User: The target is a bacterial glycosyltransferase family 1 protein, possibly just one domain: MKETIRSCAPAFNTRRMVKEYTTRYYVPAIQQDARMEQNHYQQARELAAWENKVRRAWPGLGLYVAGRRDGHFELGAELDIRAWVRDDSLHPEDIHVDLVYGQADSAADSQVIPQHTLPMTYTKREQDGAYRYDIHLELAESGTLAYGVRVLPEHPDLTNVYNLGLVRWA

The starting design is a 65-residue minibinder: DEVHRFSTQMKNGSVSLTLYEDKNGIARLRVTTIDKNGKQKTKTMEKPPGFDPSQMEEYAKKYQQ

Backbone model:
Amino acid sequence: MKETIRSCAPAFNTRRMVKEYTTRYYVPAIQQDARMEQNHYQQARELAAWENKVRRAWPGLGLYVAGRRDGHFELGAELDIRAWVRDDSLHPEDIHVDLVYGQADSAADSQVIPQHTLPMTYTKREQDGAYRYDIHLELAESGTLAYGVRVLPEHPDLTNVYNLGLVRWA
Amino acid sequence: DEVHRFSTQMKNGSVSLTLYEDKNGIARLRVTTIDKNGKQKTKTMEKPPGFDPSQMEEYAKKYQQ
């Protein structure tokens, strides 16, 4: 009988079953959520600390670039570009270095249309502490070309590097 | 000939140096400053005697004050 169960058995058994269900299934889930929340918090703190390091260091970042001058290139011409990044606090794992190049519209006299972005390779640390990056490529196009080199921040947990708003061009 | 470029931050923006040879074969040093508002100023001079690419960072320090 429903009311007899409620007055004696349901009050006692219902409280016990709800408590047992809550304890049996709920406590492990609560503990799992707390661990996931703690790990998530720790990852966010570590990323924020890294972002603060990068922001503090960026003004002192020096970018040096050497390579062939812009101009007319024949098909198959070789492009050998070197870059050096110097910073007191940043290391190669904190940054990404790209070669960016494209046709310079000589008829318009003022336009470079970036058509290619290629990563440059970290090759060594110089004796003065600069990190050297290189790229060598054989051009698959001819024309009037211009190029630049950029440095961007880099972190494994950073899903959109542009969110920091930091870049250095040379 | 190769072009040598250096860039870094200055007090109110950025500074870029370009060491290159012009169309007449004259070695030039170009200094470009870009302020926080994006205003650009450029000065081009003949390369100072004895100046080489390794001096570009030290030269740029004049603009970091």
């Amino acid at each position: 009988m429903k009311e007899t169960i409620r007055s004696c058995a349901p009050a006692f058994n219902t409280r016990r079953m709800v408590k047992e269900y809550t304890t049996r299934y709920y406590v492990p889930a609560i503990q799992q959520d707390a661990r996931m929340e703690q790990n998530h918090y720790q990852q966010a703190r570590e990323l924020a600390a890294w972002e603060n390091k990068v922001r503090r260091a960026w003004p002192g970042l020096g970018l040096y670039v050497a390579g062939r001058r812009d101009g007319h290139f024949e098909l198959g011409a070789e492009l050998d570009i070197r870059a050096w990044v110097r910073d007191d606090s940043l290391h190669p794992e904190d940054i990404h270095v790209d070669l960016v190049y494209g046709q310079a519209d000589s008829a318009a006299d003022s336009q470079v249309i970036p058509q290619h972005t290629l990563p440059m390779t970290y090759t060594k640390r110089e004796q003065d502490g600069a990190y050297r990056y290189d790229i060598h490529l054989e051009l698959a196009e001819s024309g009037t070309l211009a190029y630049g080199v950029r440095v961007l921040p880099e972190h494994p947990d950073l899903t959109n590097v542009y969110n920091l708003g930091l870049v250095r061009w040379a | 000939d190769e072009v040598h470029r250096f860039s870094t931050q200055m007090k109110n923006g950025s500074v870029s140096l370009t060491l290159y040879e012009d169309k007449n074969g004259i070695a030039r040093l170009r200094v470009t400053t870009i302020d926080k508002n994006g205003k650009q100023k450029t000065k081009t001079m003949e390369k100072p005697p004895g100046f080489d690419p390794s001096q570009m960072e030290e030269y740029a320090k004049k603009y970091q004050q």

How does it sit?

Advisor: All structures and outcomes here are computed predictions, untested by experiment. The binder's first strand pairs with a target strand, its Val3, Arg5 and Ser7 making backbone hydrogen bonds to target Gly67, Val65 and Leu63. Binder His4, Phe6, Pro53 and Met56 gather around target Tyr64. Each round changes the template, the best design so far.

User: Does Gln9Trp + Pro53Trp gain or lose affinity?

Advisor: It loses a great deal of predicted affinity. Gln9 rests against target Pro59 and Pro53 against target Tyr64, but the variant cannot be placed reliably. Either bulky ring might crowd its site.

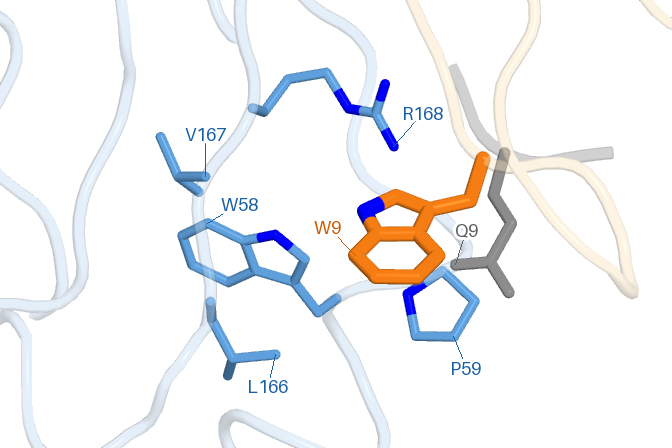
Gln9Trp near target Trp58, Pro59 and Arg168, with the old side chain gray, the new orange and target residues blue. Only one of the repeated predictions is pictured each time, with dashes for its possible hydrogen bonds; the description keeps to bonds found in a majority of the models.

User: How does Phe6Glu + Asp22Ser affect binding?

Advisor: Predicted binding suffers badly, and no dependable pose emerges. Phe6 covers target Gly62, Leu63 and Tyr64, a patch probably ill suited to a charge. Asp22 has no lasting contact, though its change may contribute.

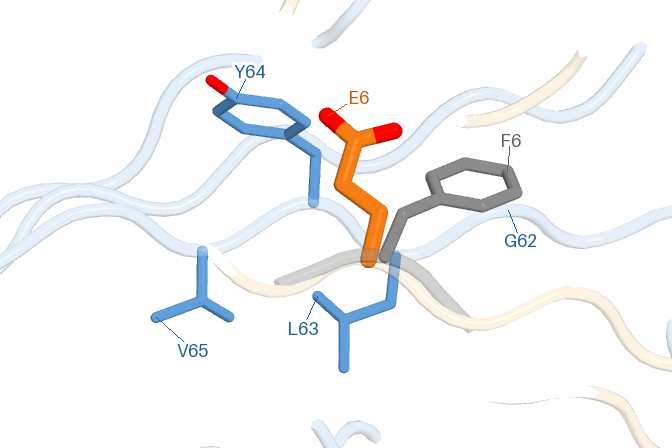
Phe6Glu overlaid on the template's pose, beside target Gly62, Leu63 and Tyr64.

User: Does Val3Phe + Gln9Leu weaken or strengthen the association?

Advisor: It weakens it greatly in the prediction, leaving the pose uncertain. Val3 lies against target Arg69, where a ring may not fit, and leucine removes the polar group beside target Pro59.

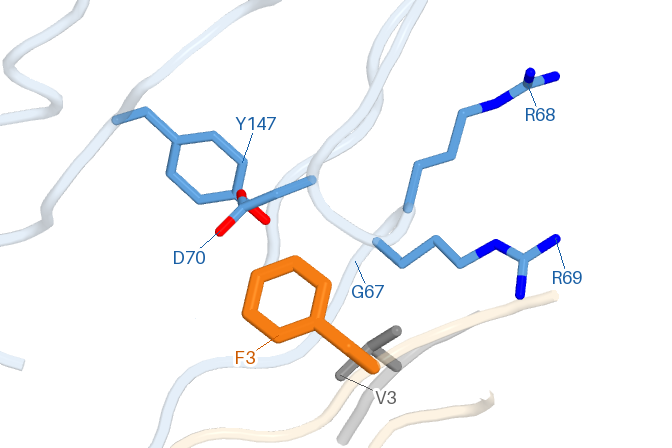
Val3Phe near target Gly67, Arg69 and Tyr147.

User: Does Glu2Phe + Val3Phe weaken or strengthen binding?

Advisor: Predicted binding weakens sharply, with no trustworthy placement. Both original residues meet target Gly67, and adjacent rings might disrupt the strand pairing there.

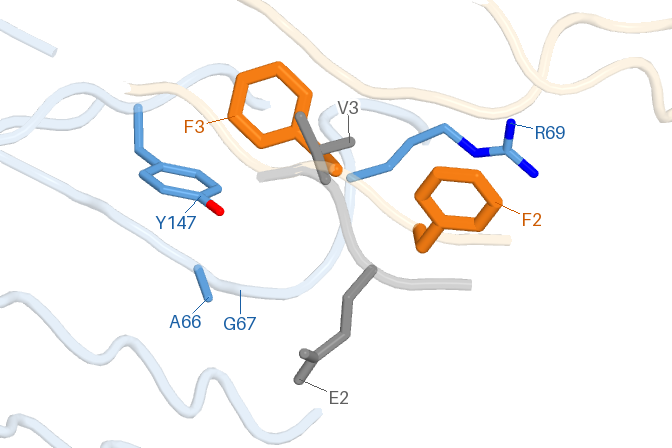
Glu2Phe + Val3Phe overlaid on the template's pose, near target Gly67 and Arg69.

User: True or false: with Arg30Gln + Glu58Ser, the binder no longer binds as well.

Advisor: False; it is predicted to bind better, and becomes the template. Neither position holds a steady target contact before or after, so the contacts don't explain the gain.

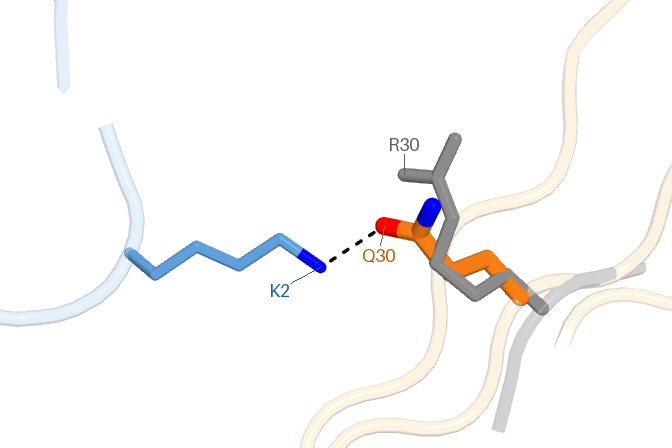
Arg30Gln with target Lys2.

User: Does Glu2His + Thr32Glu gain or lose affinity?

Advisor: Predicted affinity falls steeply, and the pose is unresolved. In this template Glu2 forms a salt bridge with target Arg82, which histidine cannot reproduce. Thr32 has no regular contact, making Glu2His the likelier cause.

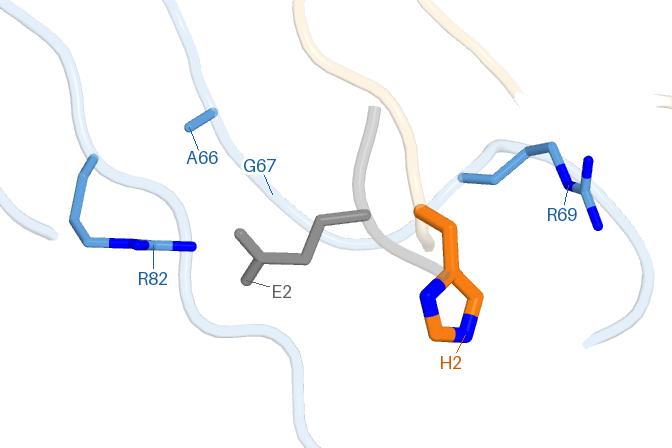
Glu2His overlaid on the template's pose, near target Gly67 and Arg82.

User: What is the effect of Thr8Ser + Asp22Gln?

Advisor: It is very unfavourable for predicted binding. Thr8 hydrogen-bonds to the backbone of target Leu61, whereas serine only brushes Leu61 and Arg168; threonine's methyl may help orient the hydroxyl. Position 22 also loses its slight touch on target Arg69, although binder His4 gains contact with target Ala66.

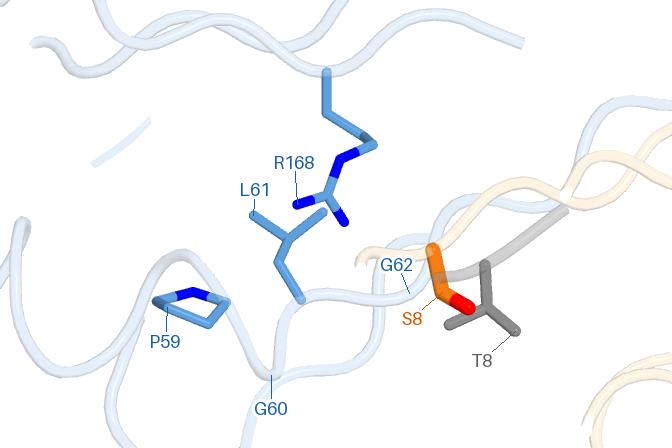
Thr8Ser near target Leu61 and Arg168.

User: Does Val3Leu + Glu21Gln weaken or strengthen the association?

Advisor: The modelled association is much weaker. Both positions keep their contacts with target Gly67 or Arg69, and binder His4 picks up target Ala66, but the pose shifts. The contacts give no clear reason; losing valine's strand-favouring branch or the negative charge near Arg69 might matter.

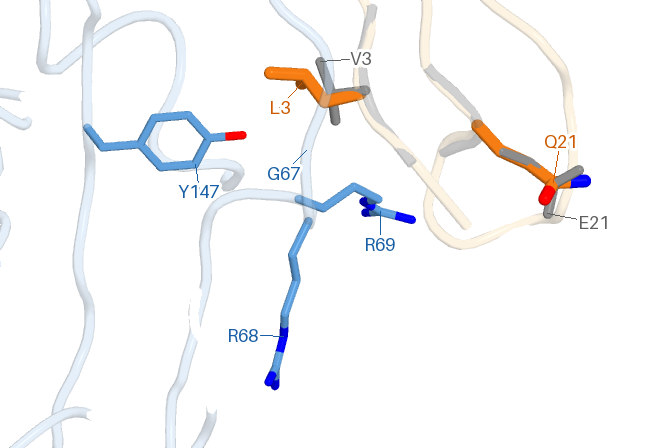
Val3Leu + Glu21Gln near target Gly67 and Arg69.

User: Does Arg5Ala + Asn37Lys weaken or strengthen binding?

Advisor: It weakens predicted binding. Alanine keeps the backbone bond to target Val65 and contact with target Ala170, but loses Arg5's salt bridge to target Asp70, and the binder moves. Missing length could matter as much as missing charge. Position 37 makes no steady contact either way.

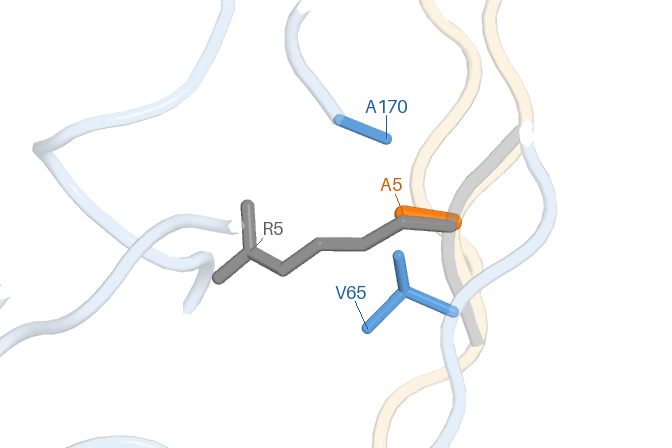
Arg5Ala beside target Val65 and Ala170.

User: True or false: with Asp1Ala + Glu2His, the binder no longer binds as well.

Advisor: True, predicted binding is far poorer. Asp1's salt bridge with target Arg69 gives way to a backbone hydrogen bond, and His2 keeps target Gly67 but loses the bridge to target Arg82. These arginines seem to favour acidic partners.

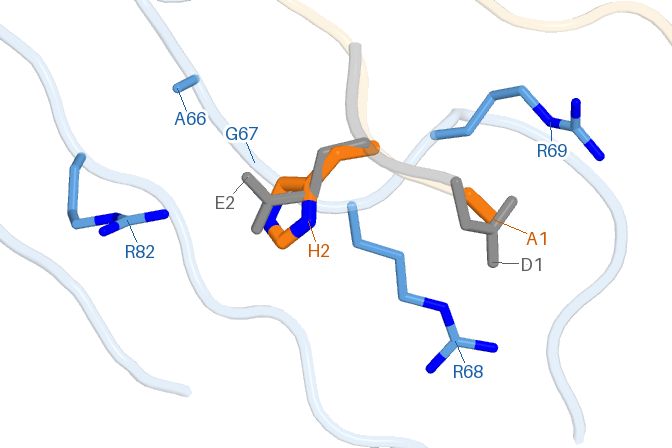
Asp1Ala + Glu2His near target Gly67, Arg69 and Arg82.

User: Does Arg5Tyr + Gln30Trp gain or lose affinity?

Advisor: It loses heavily in predicted affinity and has no reliable pose. Tyrosine puts a rigid ring where flexible arginine reaches target Asp70. Gln30 has no steady contact, but tryptophan there could also do harm.

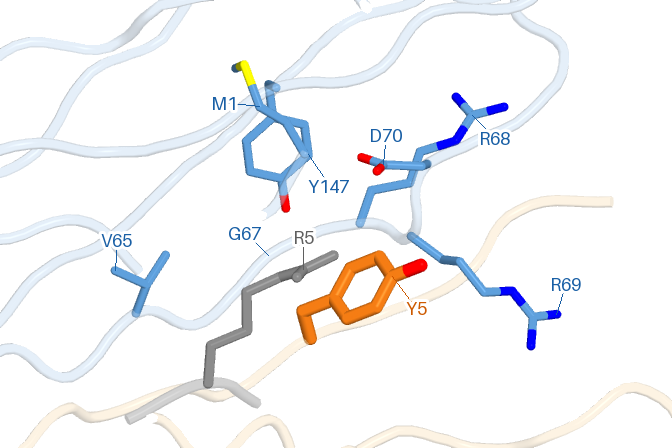
Arg5Tyr overlaid on the template's pose, near target Val65, Asp70 and Tyr147.

User: How does Tyr20Val + Asp22Asn affect binding?

Advisor: Predicted binding suffers greatly. Position 20 gains a faint contact with target Arg69 while position 22 loses one, and binder Glu21, between them, loses its backbone hydrogen bond to Arg69. The changes may unsettle this second strand.

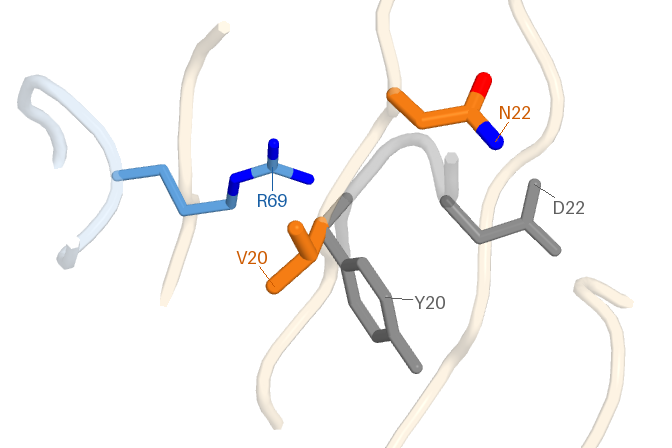
Tyr20Val + Asp22Asn with target Arg69.

User: Does Glu2Pro + Gln30Asn weaken or strengthen the association?

Advisor: It weakens the computed association considerably. Proline gives up the bridge to target Arg82 and only grazes target Gly67, plausibly the main cost, since position 30 stays out of steady contact. The binder shifts, and new contacts from its Arg5 to target Tyr147 and its Gly38 to target Arg15 don't compensate.

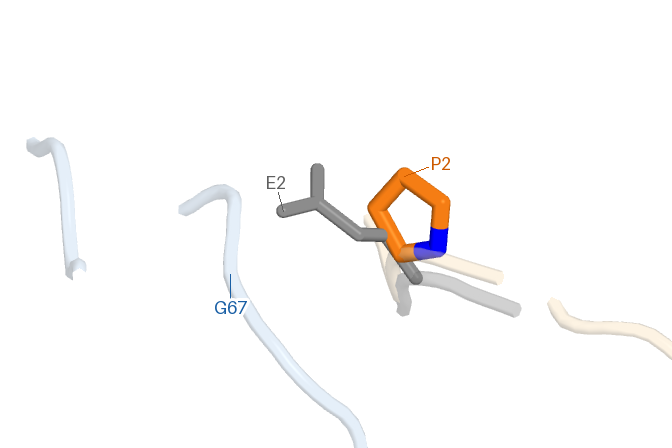
Glu2Pro beside target Gly67.

User: Does Thr32Gln + Pro53Leu weaken or strengthen binding?

Advisor: Predicted binding weakens. Pro53 sits against target Tyr64, which leucine hardly reaches, so proline's compact ring seems the better match. Position 32 has no lasting contact in either form.

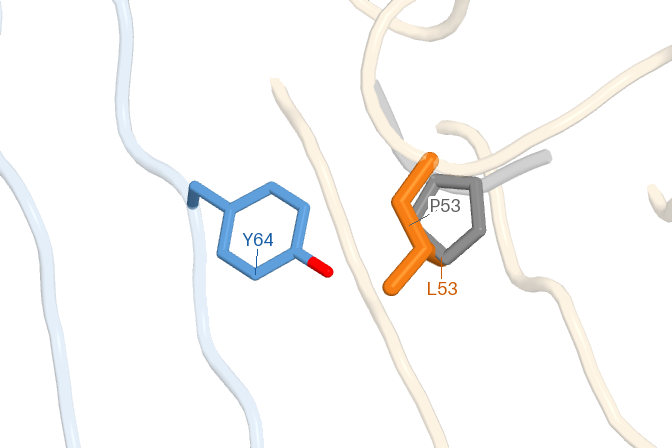
Pro53Leu beside target Tyr64.

User: True or false: with Arg5Tyr + Gln64Ile, the binder no longer binds as well.

Advisor: True, by a wide predicted margin. Tyr5 keeps the backbone bond and lies against target Val65 and Ala170, but the bridge to target Asp70 disappears and the pose moves. Binder position 64 loses a marginal contact with target Pro59. Both Arg5Tyr variants fare badly, suggesting the ring fits poorly.

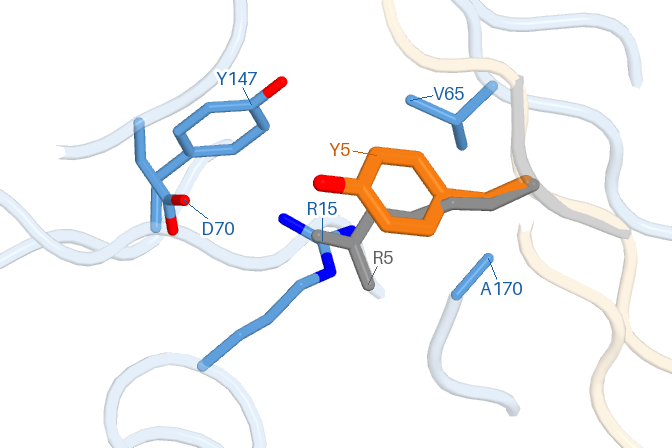
Arg5Tyr near target Val65, Asp70 and Ala170.

User: Does Gln9Asp + Gln64Asp gain or lose affinity?

Advisor: It gains predicted affinity and becomes the template. Asp9 stays against target Pro59 and adds a salt bridge to target Arg168, which neither tryptophan nor leucine could offer. That is a plausible cause, though not separated from Gln64Asp, which drops a slight contact with Pro59.

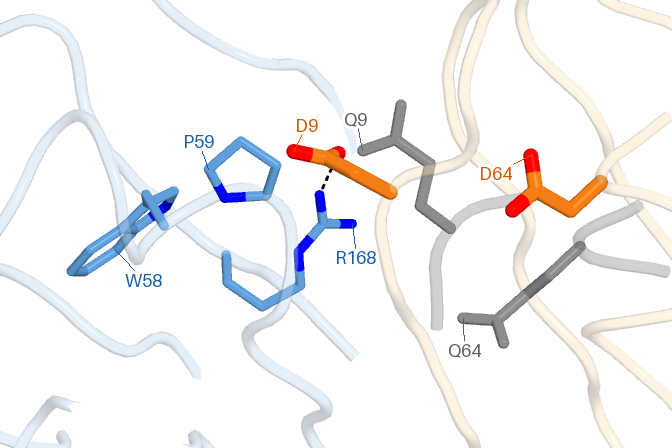
Gln9Asp + Gln64Asp with target Trp58, Pro59 and Arg168.

User: What is the effect of Arg5Met + Lys43Glu?

Advisor: Neutral: predicted binding is about the same, so the template stays. The pose shifts and the bridge to target Asp70 is lost, but Met5 keeps the backbone bond and nestles against target Val65 and Ala170. Position 43 has no steady contact before or after. Given the alanine and tyrosine results, a long, flexible chain may matter more than charge at position 5.

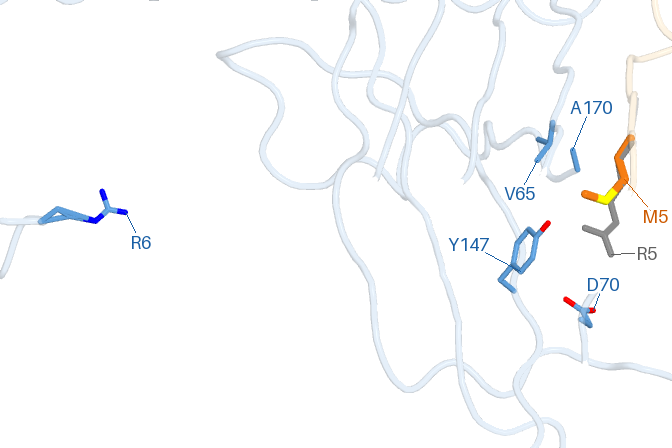
Arg5Met near target Val65, Asp70 and Ala170.

User: Which design is best overall?

Advisor: The one carrying Gln9Asp + Arg30Gln + Glu58Ser + Gln64Asp, which has a confidently modelled interface and is predicted to bind better than the start: DEVHRFSTDMKNGSVSLTLYEDKNGIARLQVTTIDKNGKQKTKTMEKPPGFDPSQMESYAKKYDQ

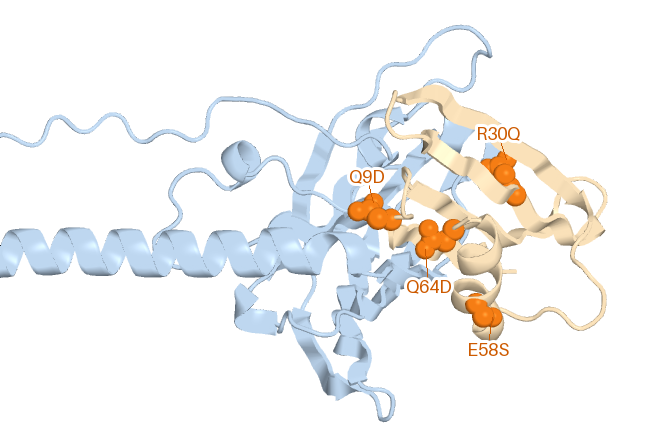
The final complex, target pale blue and binder pale orange, with side chains that differ from the start as orange spheres.

User: What does this target want from a binder?

Advisor: The predictions favour a strand paired along target Leu63 to Gly67, with acids facing the surrounding arginines: binder Asp1 for Arg69, Glu2 for Arg82 and Asp9 for Arg168. Binder Glu57 also bridges to target Arg86, though it is never varied.

Along that strand they favour compact valine at position 3, long, flexible arginine or methionine at 5, phenylalanine at 6 and threonine at 8. Binder His4, Pro53 and Met56 enclose target Tyr64, while the backbone of binder Glu21 holds target Arg69.

They disfavour aromatic rings at binder positions 2, 3 and 5, large hydrophobic residues at 9, a charge at 6, and removing the acids at 1, 2, 21 and 22. Because every change comes paired with another, each single-position preference remains an inference.